# Antibody Fv design against a DUF3006 domain-containing protein

Target, a DUF3006 domain-containing protein: MSFIKAVFADGTIEILNLTHIKSIEIEEDSIDLIATDEDEYCYSDNLKSRFYITNFNEIKEKLLKLCDD

Starting Fv, numbered sequentially along each chain: VH: EVQLVESGGGLVQPGGSLRLSCAASGFTMDGTEMHWVRQAPGKGLEWVASILPGLGLTSYADSVKGRFTISADTSKNTAYLQMNSLRAEDTAVYYCARHEFYLYKISKGDNDYWGQGTLVTVSS VL: DIQMTQSPSSLSASVGDRVTITCRASQSFANAFAWYQQKPGKAPKLLIYSAKNLQSGVPSRFSGSRSGTDFTLTISSLQPEDFATYYCQQIWVEPSTFGQGTKVEIK

Modelled complex:
Amino acid sequence: MSFIKAVFADGTIEILNLTHIKSIEIEEDSIDLIATDEDEYCYSDNLKSRFYITNFNEIKEKLLKLCDD
Amino acid sequence: EVQLVESGGGLVQPGGSLRLSCAASGFTMDGTEMHWVRQAPGKGLEWVASILPGLGLTSYADSVKGRFTISADTSKNTAYLQMNSLRAEDTAVYYCARHEFYLYKISKGDNDYWGQGTLVTVSS
Amino acid sequence: DIQMTQSPSSLSASVGDRVTITCRASQSFANAFAWYQQKPGKAPKLLIYSAKNLQSGVPSRFSGSRSGTDFTLTISSLQPEDFATYYCQQIWVEPSTFGQGTKVEIK
């Protein structure tokens, strides 16, 4: 069971259980995860984005590592 | 049922001030994101300002920065737009809208409510 | 800032036609994007959220898609109540921006 912990600019922490994620889209400055219930979780390293998280590279690296086998 | 009712529009001279109100019912404002969006006669939509009342966070379009102030009174479930130093190009119908990106996710469900708008005319 | 270039600015169509409207973003971003319908004298109404998801109560003839920076709204079989102006909006970065609109008129 894998979790990610996203940390937003205001200090808010979101813990997401990857078992409930059905698809992941990763781009240079964005991550988009779609849950099985159709909720969509967006993360960005762009300071102007409302989806900015302070630990974007940590999360991106973790998600890419899961794909490497 | 969710309702948003704007008030406070009218005719005002350039350089004048006006305060718009957006009274909300059917939901509590402190868990939402509120917006003002305007539409000049015969033109498209332009985002003006937003507030997350529970966090006190505000943002503004460059065209209104320094002149307009968005605020909310959660005890009255009402959002406000204070408009100062008004210009002719501020003439528009002003809509308030509830638009929910709270908790940095996009949820399945209904999160789009708009008022009917209030007209602001800035004219000599 | 992200500019949204909407095309066409207007079109004429008949009931039953398939209609396609496109917004092109000036930068790549995820699906933080919406389509709205507006009729004269009324507030906008959300049709599509997250680029492709149909808002509750919106008929299934409406659909949205994304390919890179191109976002598309499709009406599979135009109905009389669909004659309106349509706007796209990006909510990825502040300031949020709308396209200039597409007016769909009866032929």
């Amino acid at each position: 069971m894998s979790f990610i912990k996203a940390v937003f600019a205001d200090g808010t922490i979101e813990i997401l259980n990857l078992t409930h994620i059905k698809s992941i889209e990763i781009e240079e400055d964005s991550i988009d995860l779609i849950a099985t219930d159709e909720d969509e979780y967006c993360y960005s390293d762009n300071l102007k984005s409302r989806f900015y998280i302070t630990n974007f590279n940590e999360i991106k690296e973790k998600l890419l590592k899961l794909c490497d086998d | 049922e969710v309702q948003l009712v704007e008030s406070g529009g009218g005719l005002v001279q350039p350089g004048g001030s006006l305060r718009l109100s957006c009274a909300a019912s059917g939901f509590t404002m402190d868990g939402t994101e509120m917006h003002w969006v305007r539409q000049a006669p015969g033109k498209g939509l332009e985002w003006v300002a937003s507030i997350l009342p529970g966090l006190g966070l505000t943002s503004y379009a460059d065209s209104v920065k320094g002149r307009f102030t968005i605020s909310a009174d959660t005890s009255k479930n009402t959002a406000y737009l204070q408009m100062n130093s008004l210009r002719a190009e501020d003439t528009a119908v002003y809509y308030c809208a509830r638009h929910e990106f709270y908790l940095y996710k996009i949820s399945k469900g209904d999160n789009d409510y708009w008022g009917q708008g209030t007209l602001v005319t800035v004219s000599s | 800032d992200i500019q949204m270039t909407q095309s066409p600015s207007s079109l004429s169509a008949s009931v039953g036609d398939r209609v396609t409207i496109t917004c092109r973003a000036s930068q790549s971003f995820a699906n933080a994007f919406a389509w709205y319908q507006q009729k004269p004298g009324k507030a906008p109404k959300l049709l599509i959220y997250s680029a492709k998801n149909l808002q509750s109560g919106v008929p299934s003839r409406f659909s949205g898609s994304r390919s890179g920076t191109d976002f598309t709204l499709t009406i599979s079989s135009l109905q009389p109540e669909d004659f309106a102006t349509y706007y796209c909006q990006q909510i990825w970065v502040e300031p949020s921006t709308f396209g200039q609109g597409t007016k769909v008129e009866i032929k």

All structures here, and all verdicts on whether a mutation helps, harms or preserves binding, are computed rather than measured.

Step 1. VH Y104->W changes CDR-H3 of the starting design, the first reference, which has no reliably placed contacts. With it, the binder is predicted to grip the target about the same. The binding mode remains uncertain, and the mutation is dropped.

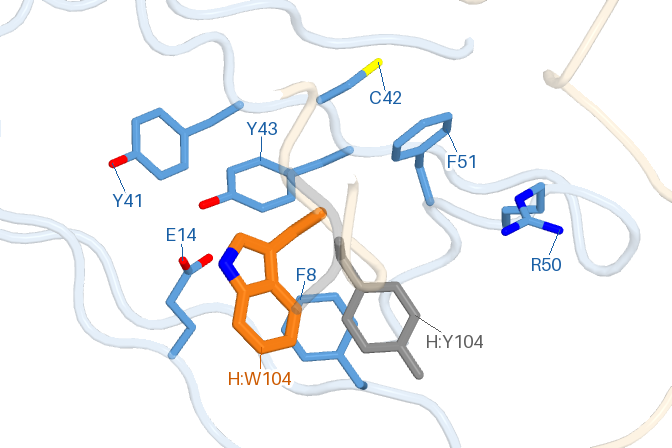
VH Y104->W near target F8, E14 and C42, with the old side chain gray, the new one orange and target residues blue. Here and below, any dashes link polar atoms that lie close in one sampled model; a bond that most other predictions lack is treated as absent in the text.

Step 2. VH E33->N removes a charge from CDR-H1, where the glutamate's partners are unknown. The mutation is predicted to leave the interaction essentially alone. The Fv still cannot be placed with confidence, and E33 stays.

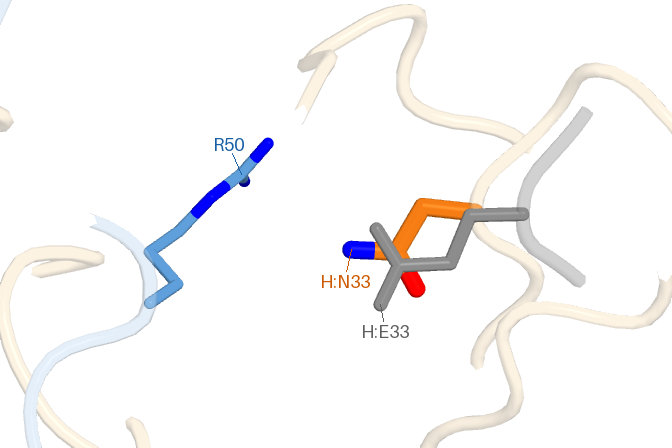
VH E33->N near target R50.

Step 3. VL N31->L, I91->V and E94->P alter CDR-L1 and CDR-L3 at positions without established contacts. In the model, this variant looks like a worse binder than the reference. No dependable structure explains why, and all three are dropped.

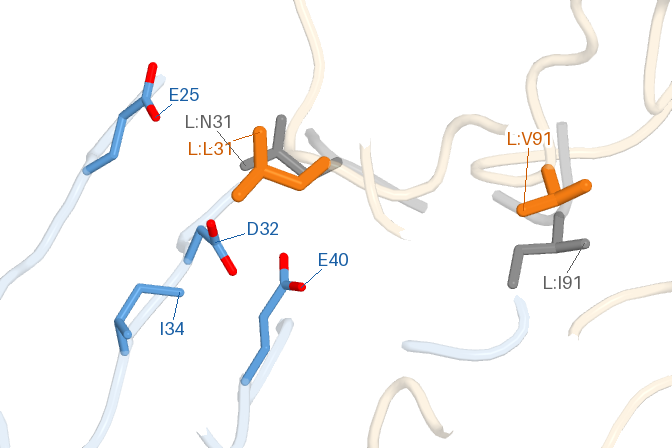
VL N31->L and I91->V near target E25, D32, I34 and E40.

Step 4. VH Y104->S replaces the unplaced tyrosine with a small polar residue. The binder is predicted to grip better and becomes the reference. A defined interface appears: S104 hydrogen-bonds to target E14, rests against target Y43 and pairs backbones with target C42. A small side chain probably lets the loop reach the target strand, which tyrosine and tryptophan may obstruct.

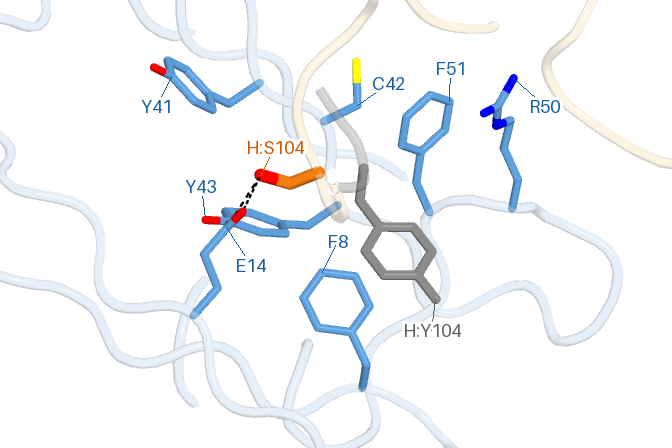
VH Y104->S near target F8, E14, C42 and Y43.

Step 5. VH I106->T changes a residue that pairs backbones with target E40 and lies against target E40, C42 and F51. It weakens the predicted interaction, and the binding mode becomes uncertain again. Threonine is similarly branched but smaller and polar, suggesting that this spot needs hydrophobic bulk. I106 stays.

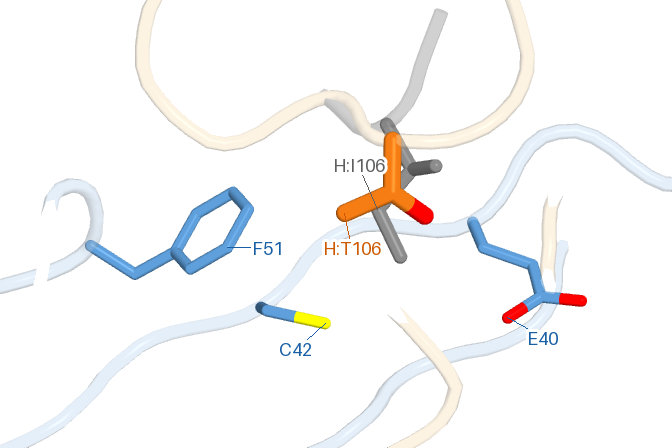
VH I106->T near target E40, C42 and F51.

Step 6. VL V93->A trims a CDR-L3 side chain resting on target K48 and S49. The variant looks like a better binder computationally and becomes the reference. Alanine only grazes those residues, while VL W92 trades contact with target C42 for target N46. Less bulk may help the loop settle.

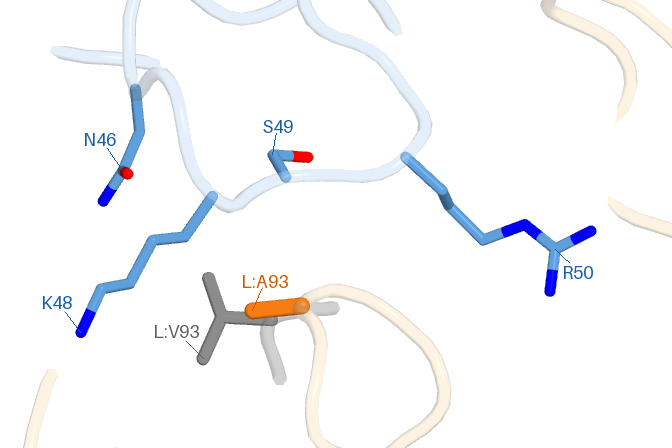
VL V93->A near target N46, K48 and S49.

Step 7. VL A93->L enlarges the residue grazing target K48 and S49. With it, the binder is expected to grip worse. Leucine contacts target N46, K48 and S49, and VL W92 shifts from target N46 back to C42. The extra contact may come at the expense of the loop's fit, and A93 stays.

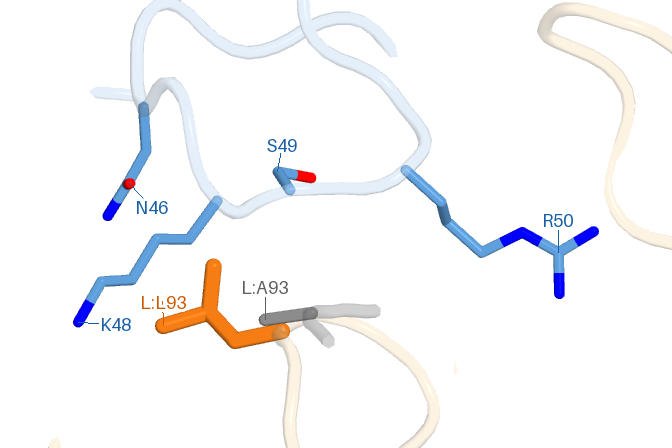
VL A93->L near target N46, K48 and S49.

Step 8. VH L103->R, VH K105->R and VL E94->L come together. VH L103 touches target F8, T12 and E14; VH K105 lies on target Y41 and salt-bridges target D39; VL E94 pairs backbones with target K48. The set greatly strengthens the predicted interaction and becomes the reference. VH R103 keeps target F8, salt-bridges D10 and hydrogen-bonds to T12. VH R105 keeps target Y41 but loses the bridge. VL L94 keeps the backbone bond and adds contact with target R50. Charge pairing and added packing plausibly help, though no mutation can be credited alone.

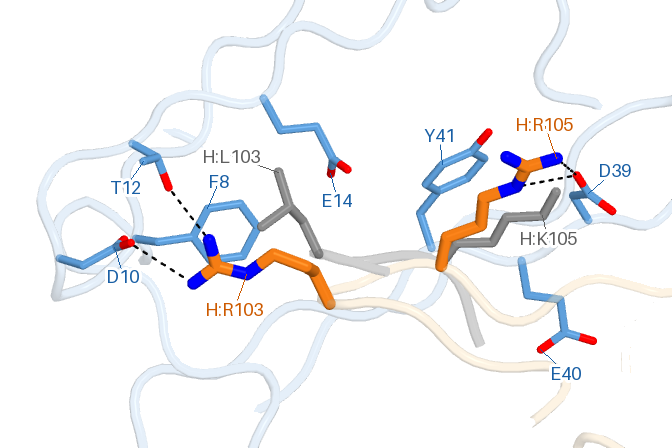
VH L103->R and K105->R near target F8, D10, T12, D39 and Y41.

Step 9. VH L57->H, VH S104->W and VL S50->K alter residues that respectively touch target D10, bond to target E14 and C42, and hydrogen-bond to target E40. The modelled variant looks like a far worse binder and is dropped. VH H57 hardly reaches target D10, and VL K50 bonds to target E38's backbone instead of E40. VH W104 touches target F8, R50 and F51 but loses both E14 and C42. That disrupted strand pairing is a likely, though unisolated, cause.

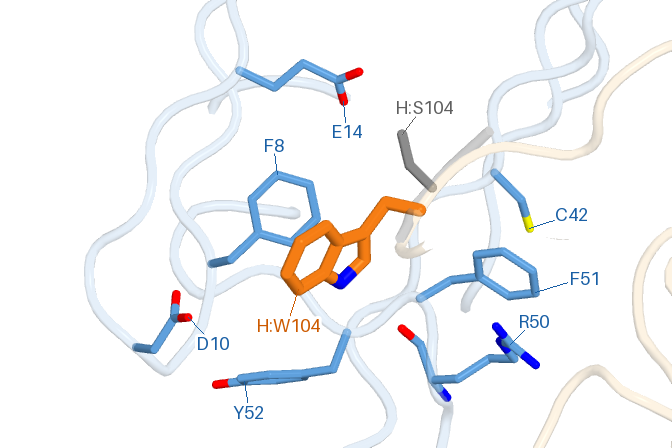
VH S104->W near target F8, E14, C42, R50 and F51.

Step 10. VH I106->E puts a charge on the residue pairing backbones with target E40. The binder is predicted to grip far worse. The backbone bond survives, but the carboxylate sits close to target D32 and E40, so repulsion is the likely reason. I106 stays.

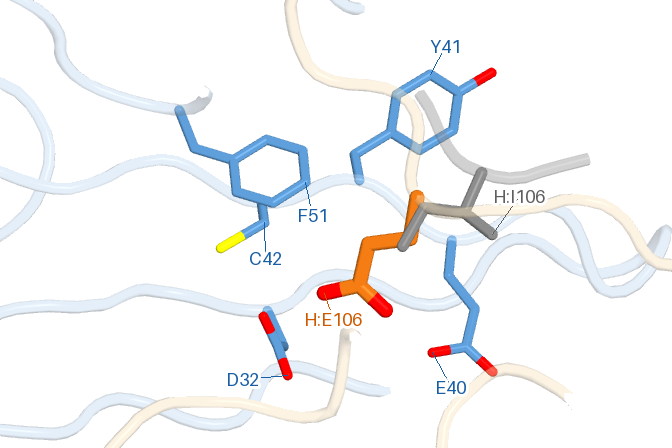
VH I106->E near target D32, E40 and F51.

Step 11. VH R103->W, VH S104->T and VL L94->Y change the partners of target F8, D10 and T12, of target E14 and C42, and of target K48 and R50, respectively. Together they greatly weaken the computed interaction and are dropped. VH T104 and VL Y94 preserve those contacts, whereas VH W103 retains only target F8. The lost salt bridge and hydrogen bond are plausible culprits, though crowding by the other two remains possible.

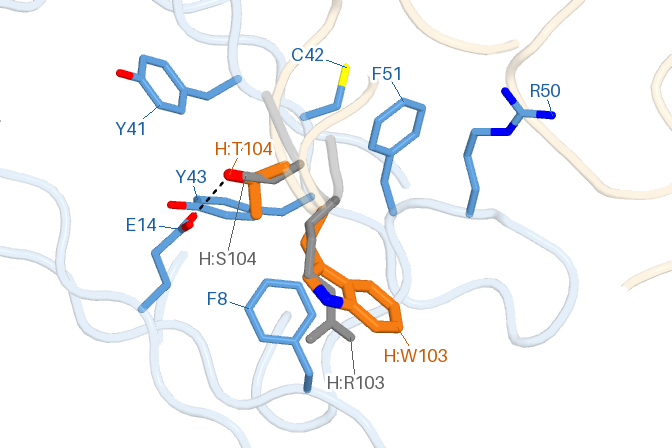
VH S104->T and R103->W near target F8, E14, C42 and Y43.

Step 12. VL W92->F shrinks an aromatic residue that contacts target S30, C42, S44, S49 and F51 and makes backbone bonds with target S49 and R50. The variant looks like a far worse binder in the prediction. Phenylalanine keeps all these partners, so its contacts do not explain the drop. The larger indole may simply fill the site better, and W92 stays.

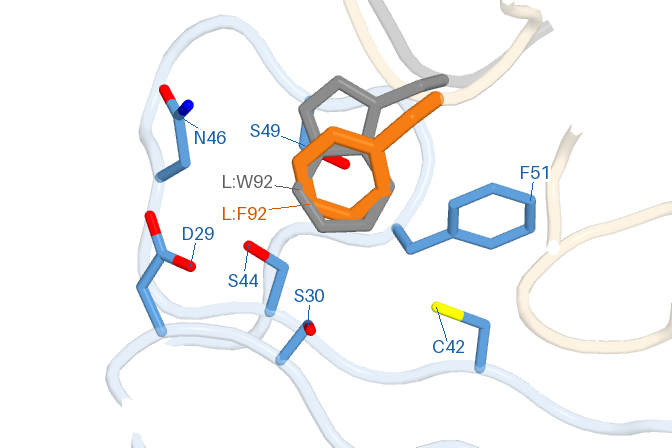
VL W92->F near target S30, C42, S44, S49 and F51.

Step 13. VL A93->L is tried in the current reference, where alanine skims target K48, S49 and R50. The predicted grip is worse. Leucine presses on target K48 and S49, while VL W92 loses its packing with target S49 and VL L94 loses target R50. Bulk here seems to displace the neighbors, and A93 stays.

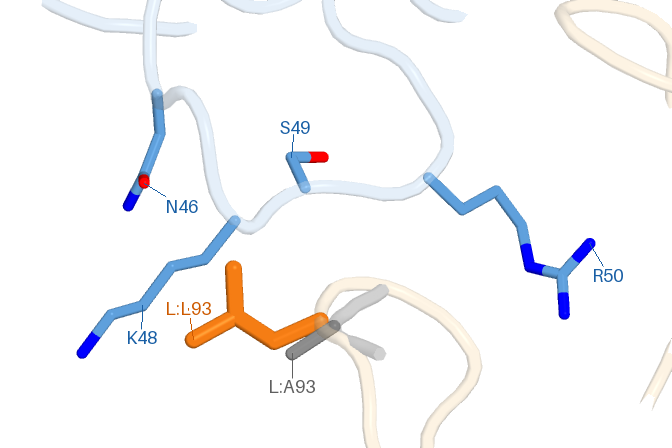
VL A93->L near target K48, S49 and R50.

Step 14. VH S104->G, VL I91->Y and VL W92->F are combined. VH S104 bonds to target E14 and C42, VL I91 brushes target R50 and F51, and VL W92 spans target S30, C42, S44, S49 and F51. The combination greatly weakens the predicted interaction and is dropped. VH G104 keeps only the backbone pairing. VL Y91 bonds to target R50 and touches F51, which VL F92 loses. Step 12 suggests W92->F could account for much of this.

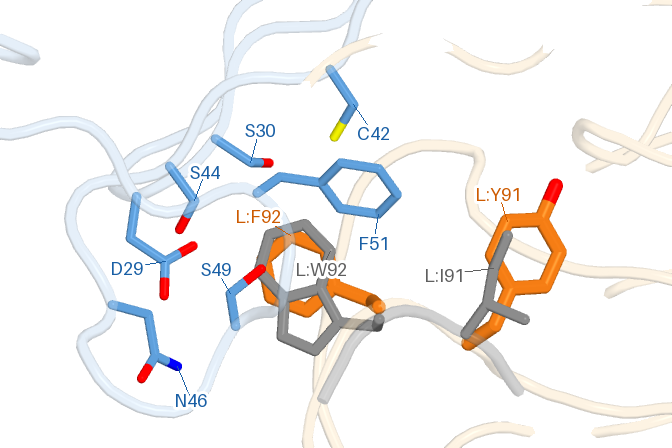
VL W92->F and I91->Y near target S30, C42, S49 and F51.

Step 15. VH K108->N, VL I91->W and VL A93->W change a lysine touching target E38 and D39 and two residues skimming target K48 to F51. The modelled variant looks like a far worse binder and is dropped. VH N108 makes no lasting contact, VL W91 gains nothing, and VL W93 presses on target N46, K48 and S49. Crowding at VL 93 and the lost lysine contacts may both contribute.

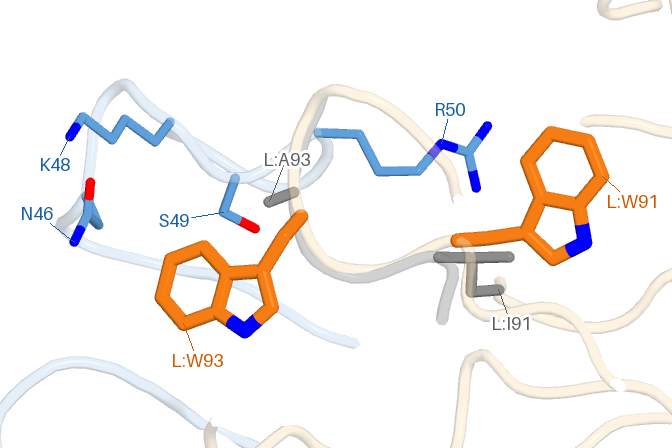
VL A93->W and I91->W near target N46, K48, S49 and R50.

Step 16. VL N53->R replaces a CDR-L2 residue that hydrogen-bonds to target E40. With it, the binder is predicted to grip about the same. Arginine salt-bridges target E38 and E40, but the cost of desolvating and ordering it may offset the gain. N53 stays.

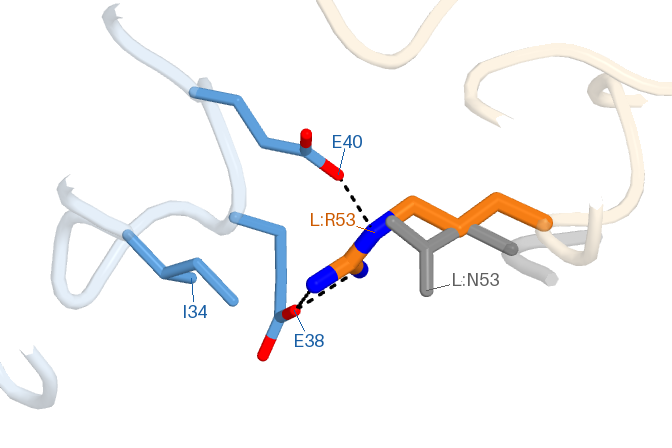
VL N53->R near target I34, E38 and E40.

The best design comes from step 8 and is predicted to bind far better than the start, with a confidently modelled interface. It carries VH L103->R, Y104->S and K105->R, and VL V93->A and E94->L.

Final sequence: VH: EVQLVESGGGLVQPGGSLRLSCAASGFTMDGTEMHWVRQAPGKGLEWVASILPGLGLTSYADSVKGRFTISADTSKNTAYLQMNSLRAEDTAVYYCARHEFYRSRISKGDNDYWGQGTLVTVSS VL: DIQMTQSPSSLSASVGDRVTITCRASQSFANAFAWYQQKPGKAPKLLIYSAKNLQSGVPSRFSGSRSGTDFTLTISSLQPEDFATYYCQQIWALPSTFGQGTKVEIK

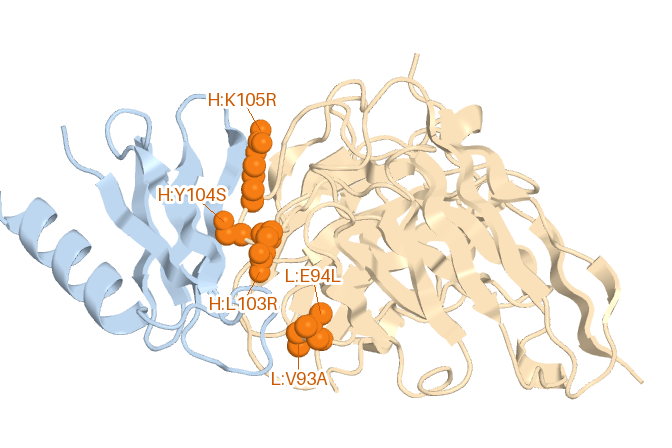
The final complex, with the target pale blue, the binder pale orange and side chains that differ from the start as orange spheres.

The predictions favor a CDR-H3 that pairs backbones with the target strand at E40 and C42. It needs serine at VH 104, small yet able to bond to target E14, and hydrophobic isoleucine at VH 106. Arginine at VH 103 suits target D10 and T12, and arginine at VH 105 lies on target Y41, though neither is tested alone. In CDR-L3, which binds target K48 to F51, they favor tryptophan at VL 92 and alanine at VL 93, with leucine at VL 94 as part of the best combination. They disfavor large side chains at VH 104 or VL 93, a smaller ring at VL 92, and polar or especially acidic residues at VH 106, beside target D32 and E40.